The binder covers a stretch of exposed strand on its target, together with the neighboring loops and one side of a helix. Arginines border this surface, and valines, a proline and a phenylalanine give it a nonpolar patch. The target is a class I SAM-dependent methyltransferase from unclassified Halobacteriales, and the binder is an 87-residue miniprotein.

Target sequence: MDEVERTLATYEGNAEAYAEKYLSESGLEAYGGPFLDYLDGGRVLDLGCGPGVDTAGFARRGLDVVGFDVTPSFLRRAREHFVEVTADVAADCQARASFVRGDMRSLPFEGDSFDGIWASGSFHHVPREQAPNTAAALQRLLRDGGCAYISVKREPTGSEVADRHFEFYEPGEFRSLLIEAGFDVLTVGTIGQWMDAIARA

Starting binder: MSMIDRAIDIQDKLQEKFPDVEIELEASPDHIVLEIYSPFNEEIIKLLKEDLGLEVVKVRNPNFDTGEDFAFQSENKLIIVFPKKKR

The predicted pose of the binder on its target:
């Protein structure tokens, strides 16, 4: 009765519909500007990348991107999407993306491996009792001066909570979680039913 | 180079040389696994041995206690295992 396994089962059972929806919605395009301003190029982890819309977006901007998700069907679609959207890229744009299946509660990367972490709409699937350790792991993965963008849902929306596990955070609680994980929290804001933060290692 | 970065590098090199082959990389608590969805393919086997130092066996005991990377081929899938636990 693992909450993450329940969420995975829902996503796998409905993978095509979710992939189609998420491929039409880019958090990077909608909200990524400030994160990109803090990012000093380099290597980015797209944590909970889904079908890879933002992974591809980072890669087309010249970043070295690793897409990470627990859902196998999403990763297959993400690789297809990446190939599709980079097939006609000019030779001087060397988009690079790699995809890894795994659970963000047990990240396989060494410390100081990334310049940026993009966790858009994914961290809220981590059970609350595991959130502090997961956040601390993200902080350790960032190089000195590296930056994380993390967004979570603020409140339930009907059908979404019926099928998947979410943790809902208040802004002060979310800020405290990140500070206790070792981050220097630069911003915390709200965008409709979302809350996001930019935090520096 | 870390184990996950080595696995990513292998995945990328294989995908570049064999673009039509489906390759999945999975990170588990105890090991990292590459699954290459291909029946026996001498070019893949050669690349693994010559460029990456991995010898492929036909059937393998599922015991991951050796601590060494290993590769084995089933009917429609080649599997490379990178054990995480070390002494």
């Amino acid at each position: 009765m693992d909450e993450v396994e329940r969420t995975l089962a829902t996503y796998e059972g409905n993978a095509e519909a979710y992939a189609e929806k998420y491929l039409s919605e880019s958090g990077l395009e909608a909200y990524g500007g400030p994160f990109l301003d803090y990012l000093d190029g380099g290597r980015v982890l797209d944590l909970g990348c889904g079908p890879g819309v933002d992974t591809a977006g980072f890669a087309r901007r010249g970043l070295d991107v690793v897409g990470f998700d627990v859902t196998p069907s999403f990763l297959r679609r993400a690789r297809e999407h990446f190939v599709e959207v980079t097939a006609d890229v000019a030779a001087d744009c060397q988009a690079r993306a790699s995809f890894v299946r795994g659970d963000m509660r047990s990240l396989p990367f060494e410390g100081d491996s990334f310049d940026g972490i993009w966790a858009s709409g994914s961290f809220h699937h981590v059970p609350r009792e595991q959130a502090p350790n997961t956040a601390a792991a993200l902080q350790r993965l960032l190089r000195d001066g590296g930056c994380a963008y993390i967004s979570v849902k603020r409140e339930p929306t009907g059908s979404e909570v019926a099928d998947r596990h979410f943790e809902f955070y208040e802004p002060g609680e979310f800020r405290s979680l990140l500070i206790e994980a070792g981050f220097d929290v630069l911003t915390v804001g709200t965008i409709g039913q979302w809350m996001d933060a930019i935090a520096r290692a | 180079m870390s184990m996950i970065d080595r696995a990513i590098d292998i995945q990328d090199k294989l995908q570049e040389k064999f673009p039509d082959v489906e390759i999945e990389l999975e990170a588990s608590p105890d090991h990292i696994v590459l699954e290459i969805y291909s029946p026996f393919n001498e070019e893949i086997i050669k690349l693994l041995k010559e460029d990456l130092g991995l010898e492929v066996v036909k059937v393998r005991n599922p015991n991951f206690d050796t601590g060494e990377d290993f590769a084995f081929q089933s009917e429609n899938k080649l599997i490379i295992v990178f054990p995480k636990k070390k002494r």

Every structure here, and every verdict on whether binding rises, falls or holds, comes from computation rather than measurement. At the start, the binder's first helix lies across the target's Val100 and Ser98, while its first strand pairs with the backbone of the target's Arg101. All swaps are in the binder. Each trial modifies, and is compared with, the best design so far, called the parent sequence.

Trial 1 is p.Ile4Ala/p.Asp12Asn/p.Glu24Ala. In the first helix, Ile4 rests on the target's Val100, Pro108 and Phe109, and Asp12 hydrogen-bonds to its Ser98; on the first strand, Glu24 forms a salt bridge with its Arg76. Think of this set as a predicted downgrade to binding. Ala4 no longer reaches Val100, Asn12 only grazes the target, the salt bridge disappears, and the binder's Gln11 loses its hydrogen bonds. Any of these losses could contribute.

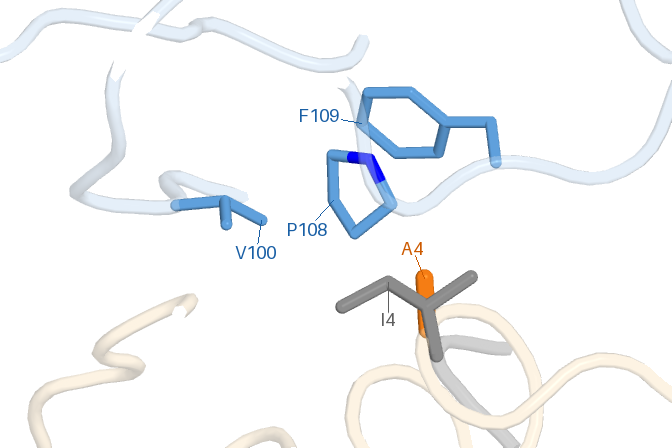
The p.Ile4Ala swap beside the target's Val100, Pro108 and Phe109, with the old side chain gray, the new one orange and target residues blue. Only one of the repeated predictions is pictured each time, with dashes for its possible hydrogen bonds; only those that persist from model to model count as bonds in the text.

Trial 2 is p.Leu25Asn, on the first strand. Leu25 lies against the target's Val100 and pairs backbone to backbone with its Arg101. Judged against the parent sequence, the swap confers essentially no change in predicted binding. Asn25 keeps both interactions, probably because it is close to leucine in size and backbone pairing needs no particular side chain.

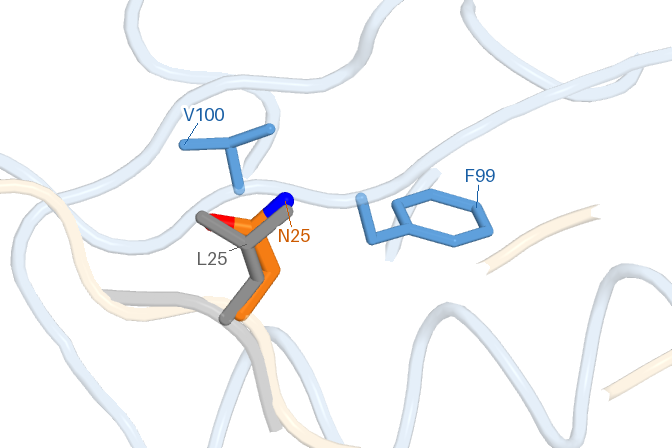
The p.Leu25Asn swap with the target's Phe99 and Val100.

Trial 3, p.Leu25Tyr, replaces the same leucine next to the target's Val100 and Arg101. The predicted effect on binding is severely detrimental. No reliable bound arrangement emerges, so there are no new contacts to read. A plausible inference is that the space beside the paired strands accepts a medium side chain but not a large ring.

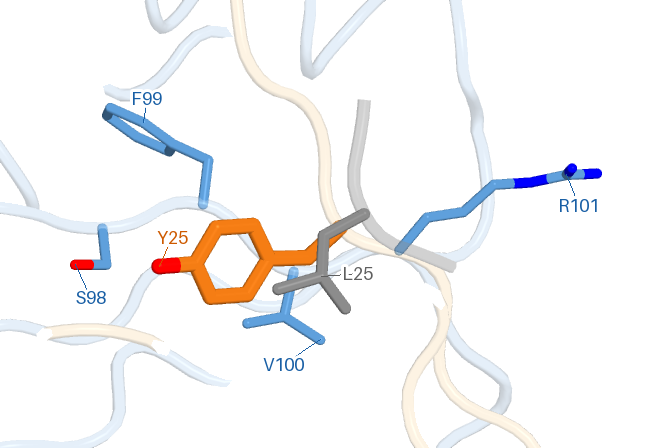
The p.Leu25Tyr swap with the target's Ser98, Phe99, Val100 and Arg101.

Trial 4 is p.Asp12Ile/p.Ile23Met/p.Glu26Lys. Asp12 bonds to the target's Ser98, while on the first strand Ile23 brushes its Arg79 and Glu26 forms a salt bridge with its Arg101. The computed outcome leaves the complex about as stable as before. Ile12 finds no lasting partner, Met23 remains peripheral, and Lys26 puts positive charge beside Arg101. However, the binder's Glu24 now bridges to that arginine, which may compensate.

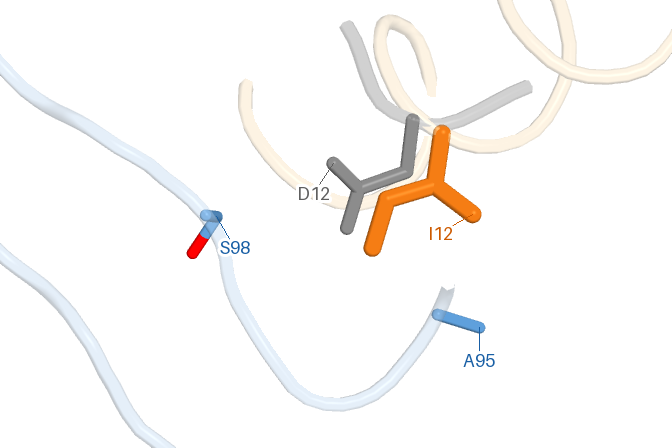
The p.Asp12Ile swap with the target's Ala95 and Ser98.

Trial 5 is p.Asp12Phe/p.Glu22Arg/p.Leu25Ile. Asp12 has its bond to the target's Ser98, Glu22 on the first strand skims Arg76, and Leu25 meets Val100 and Arg101. The combination seems to enhance predicted affinity, and it becomes the parent sequence. Phe12 settles against the target's Arg96 and Ala97, Ile25 preserves the leucine's contacts, and the binder's Gln11 gains a bond to Ser98. The ring's added contact area is an attractive explanation, especially as Arg22 brings an unpromising positive charge near Arg76, but no swap is tested alone.

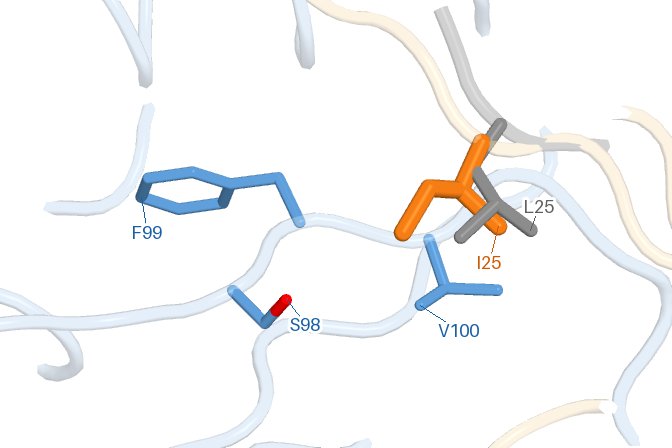
The p.Leu25Ile swap with the target's Ser98, Phe99 and Val100.

Trial 6 is p.Glu26Val, at the strand position that forms a salt bridge with the target's Arg101. Think of it as a downgrade to modelled binding. Val26 still touches the arginine but cannot balance its charge. The lost ion pair is the likely cause: unlike in trial 4, no other acid steps in.

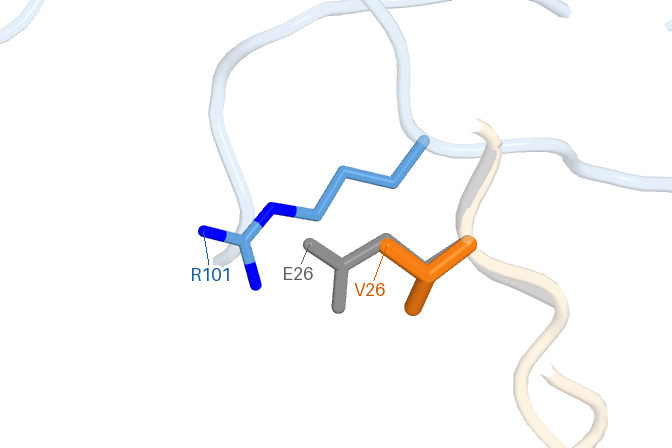
The p.Glu26Val swap with the target's Arg101.

Trial 7 is p.Met1Gln/p.Ile8Val/p.Glu24Phe. The terminal Met1 lightly contacts the target's Glu110, Ile8 in the first helix leans on its Ser98, and Glu24, in this parent, pairs with its Arg79. Against the parent sequence, the set confers greatly diminished predicted binding. The model cannot place the binder with any certainty. Shortening Ile8 and exchanging an acid for a bulky ring are both reasonable suspects.

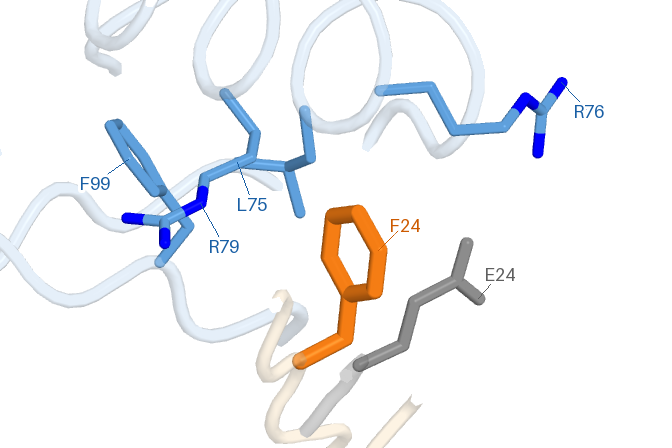
The p.Glu24Phe swap with the target's Leu75, Arg76, Arg79 and Phe99.

Trial 8 is p.Ile32Leu, on the second strand, where Ile32 just reaches the target's Pro108. The expected effect on binding is neutral. The binder shifts, so that Leu32 meets the target's Phe109 and the binder's Met3 engages Pro108 and Glu110, while its Ile4 leaves Val100 and Pro108. One set of contacts apparently replaces another of similar worth, and Ile32 stays.

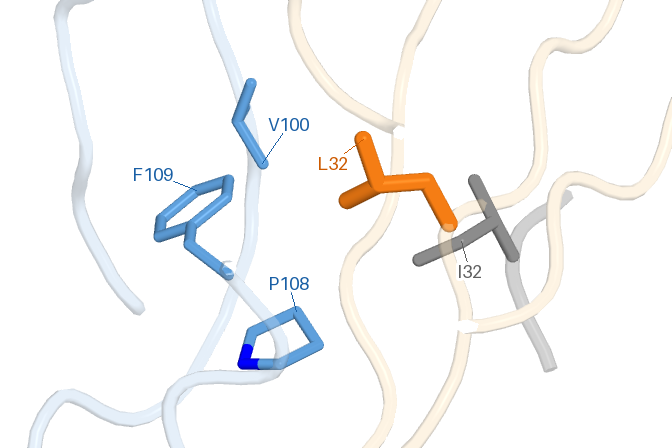
The p.Ile32Leu swap with the target's Val100, Pro108 and Phe109.

Trial 9 is p.Asp5Val, in the first helix, where Asp5 forms a salt bridge with the target's Arg43. The outcome leaves the modelled complex about equally stable. Val5 makes no persistent contact, so this bridge appears dispensable, in contrast to the one with Arg101. Surface ion pairs often gain little over contact with water.

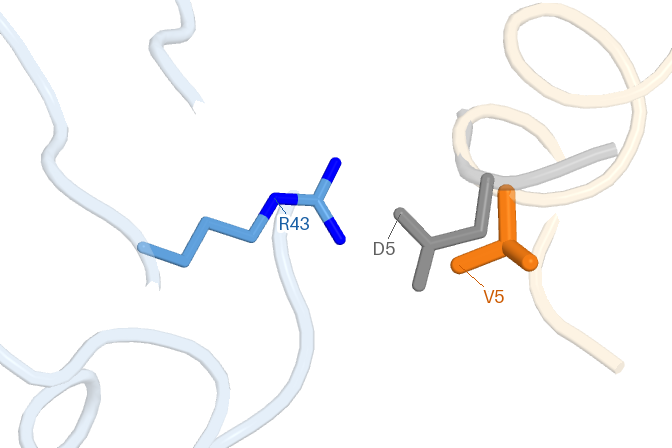
The p.Asp5Val swap with the target's Arg43.

Trial 10 is p.Gln11Asn/p.Phe12His/p.Ile45Val. Gln11 hydrogen-bonds to the target's Ser98 and the backbone of Ala97, Phe12 covers Arg96 and Ala97, and Ile45 in the second helix has no regular target partner. The set seems to leave predicted affinity intact. The shorter Asn11 loses those bonds, but His12 both rests against Arg96 and bonds to it, and the binder's Ile8 regains the target's Val66 and Val100. Gains and losses may cancel.

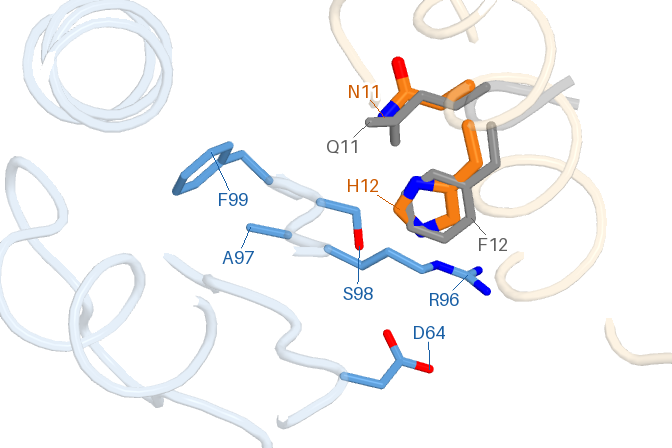
The p.Phe12His and p.Gln11Asn swaps with the target's Arg96, Ala97, Ser98 and Phe99.

Trial 11 is p.Ile8Val/p.Gln11His/p.Ile23Met. Ile8 contacts the target's Ser98, Gln11 bonds to Ala97 and Ser98, and the backbone of Ile23 bonds to Arg79. Think of these swaps as a major predicted downgrade. No dependable docking is found. Met23 is tolerated in trial 4, whereas Val8 also appears in trial 7, so suspicion falls on the shorter side chain at position 8, although His11 could be responsible too.

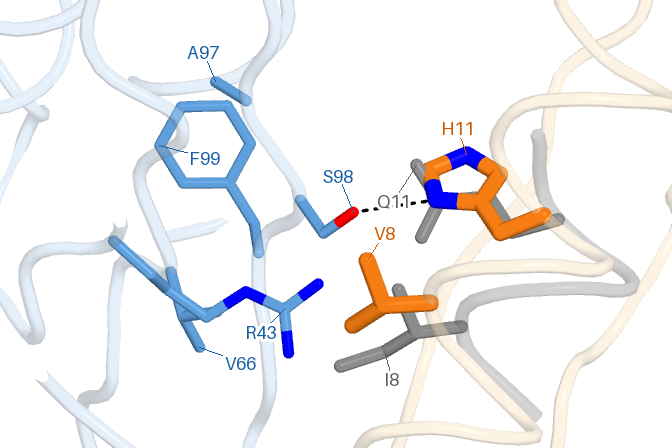
The p.Ile8Val and p.Gln11His swaps with the target's Arg43, Val66, Ala97, Ser98 and Phe99.

Trial 12 is p.Ile23Val/p.His31Glu/p.Ile32Val. Ile23 bonds through its backbone to the target's Arg79; on the second strand, His31 has no consistent partner and Ile32 skims Pro108. Judged against the parent sequence, the set confers no appreciable change in computed binding. Val23 only brushes Arg79, and neither Glu31 nor Val32 holds on to the target, suggesting that these side chains are marginal to the interface.

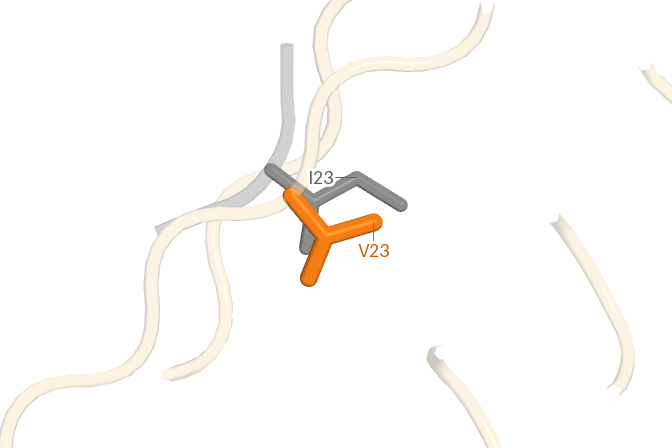
A close-up of the binder's p.Ile23Val swap.

Trial 13 is p.Ala27Ile, on the first strand. Ala27 pairs with the backbone of the target's Arg101 and nestles against its Pro108. The predicted effect on binding is strongly detrimental, and the model yields no trustworthy complex. Backbone pairing holds the chains close here, so a bulky, branched side chain probably cannot fit where a methyl group does.

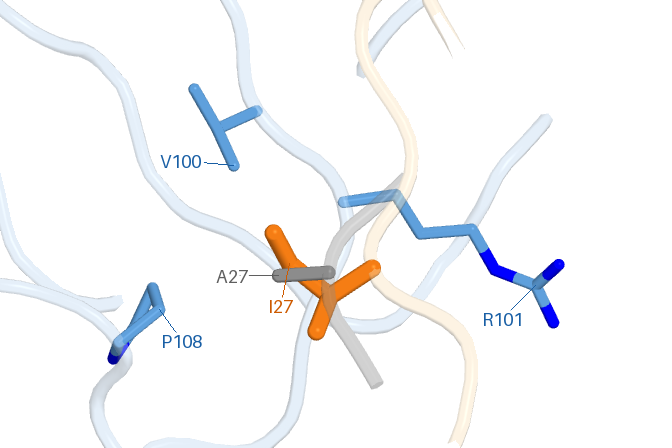
The p.Ala27Ile swap with the target's Val100, Arg101 and Pro108.

Trial 14 is p.Gln11Asp, at the helix position that bonds to the target's Ser98 and Ala97 backbone. The computed outcome is a more stable complex, and this design becomes the parent sequence. Asp11 keeps a bond to Ser98 and forms a salt bridge with the target's Arg79, which the binder's Glu24 gives up. The binder's Gln15 takes over the Ala97 bond. Charge probably matters more than shortening, since the similarly sized Asn11 brings no gain in trial 10, albeit alongside other swaps.

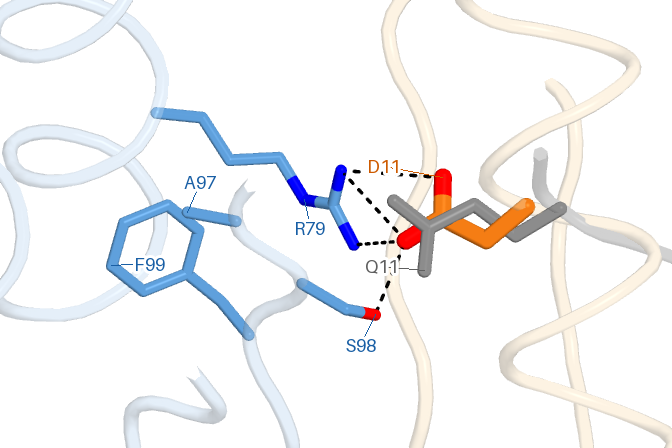
The p.Gln11Asp swap with the target's Arg79, Ala97, Ser98 and Phe99.

Trial 15 is p.Ile23Val alone. Ile23 now lies against the target's Arg79 as well as bonding to it through the backbone. The swap seems to leave modelled affinity intact. Val23 keeps the bond but loses the packing, and the binder's Glu24 loses a salt bridge with the target's Arg76. Neither loss appears to cost much.

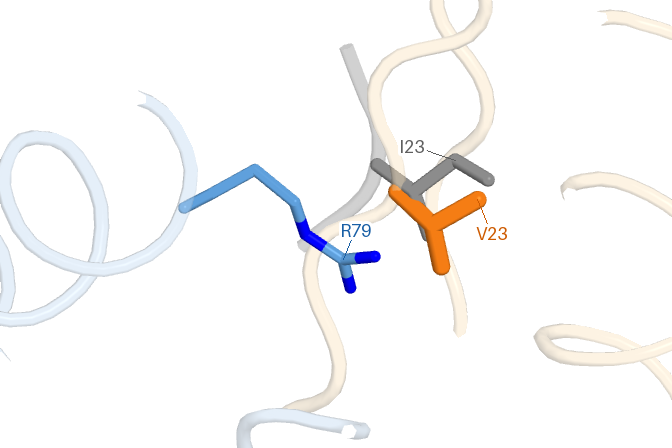
The p.Ile23Val swap with the target's Arg79.

Trial 16 is p.Asp5Glu/p.Ile23Val/p.Ala71Tyr. Asp5 pairs with the target's Arg43, Ile23 meets its Arg79, and Ala71 on the third strand has no stable target contact. Think of the set as neutral for predicted binding. Glu5 retains the salt bridge, Val23 retains the backbone bond, and Tyr71 finds no partner, so little changes at the interface.

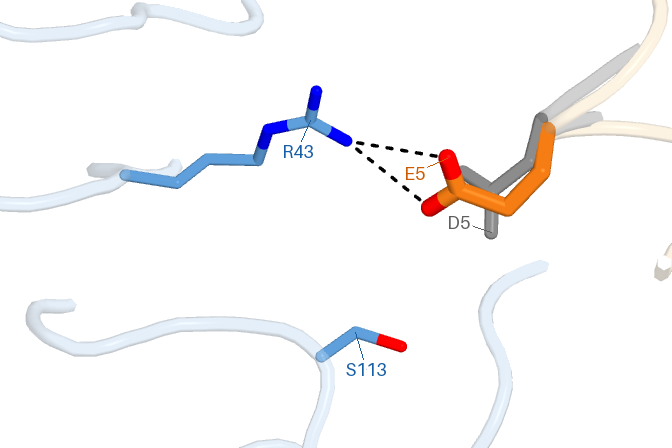
The p.Asp5Glu swap with the target's Arg43 and Ser113.

Trial 17 is p.Gln15Leu, in the first helix, where Gln15 hydrogen-bonds to the backbone of the target's Ala97. Relative to the parent sequence, it confers diminished predicted binding. Leu15 makes only glancing contact with the target's Arg79. A hydrocarbon side chain cannot replace the amide's hydrogen bond, which likely explains the decline.

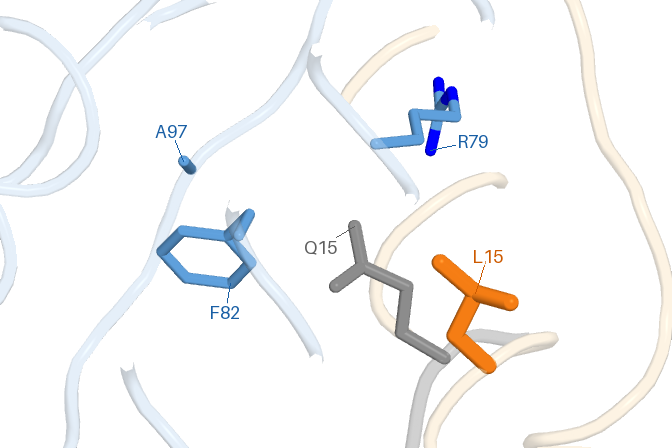
The p.Gln15Leu swap with the target's Arg79, Phe82 and Ala97.

Trial 18 is p.Ile8Leu/p.Lys13Arg/p.Ile44Ala. Ile8 sits against the target's Val66, Ser98 and Val100, while Lys13 in the first helix and Ile44 in the second make no sustained target contact. The expected effect on binding is detrimental. Leu8 touches the same residues only lightly, the binder's Phe12 loses Ala97 and Ser98, and its Gln15 loses its hydrogen bond. Leucine's different branching may unseat the helix, though Ala44 could also disturb the binder's own fold.

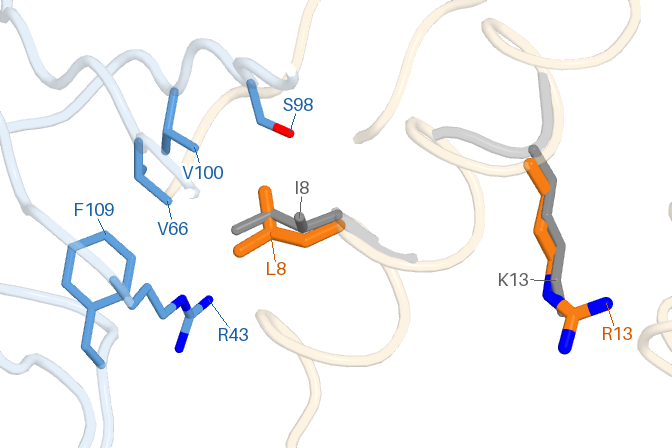
The p.Ile8Leu and p.Lys13Arg swaps with the target's Arg43, Val66, Ser98, Val100 and Phe109.

The best design overall comes from trial 14 and carries p.Gln11Asp/p.Asp12Phe/p.Glu22Arg/p.Leu25Ile. It is predicted to bind better than the starting design, with a confidently modelled interface.

Final binder: MSMIDRAIDIDFKLQEKFPDVRIEIEASPDHIVLEIYSPFNEEIIKLLKEDLGLEVVKVRNPNFDTGEDFAFQSENKLIIVFPKKKR

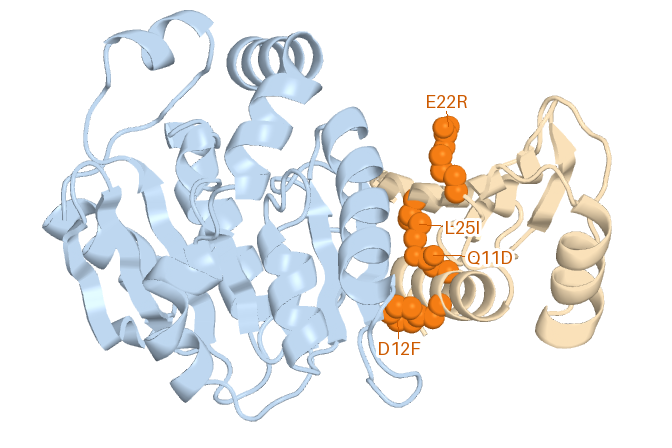
The whole final complex, with the target pale blue, the binder pale orange and side chains that differ from the start as orange spheres.

For this target, the predictions favor a binder strand paired with the backbone of Arg101, using a medium side chain at binder position 25 and a small alanine at 27. Tyrosine at 25 and isoleucine at 27 are the clearest things to avoid. Along the helix, they favor keeping Ile4 and Ile8 on the nonpolar patch around the target's Val100, and a ring at position 12 against its Arg96, although that evidence comes from combined swaps.

Among the polar contacts, the predictions favor an acid at binder position 11 for the target's Arg79, an acid at 26 for its Arg101, and a hydrogen-bonding glutamine at 15 for its Ala97 backbone. Binder positions 5, 23 and 32 are more forgiving, but replacing Glu26 or Gln15 with a hydrocarbon side chain is expected to weaken binding.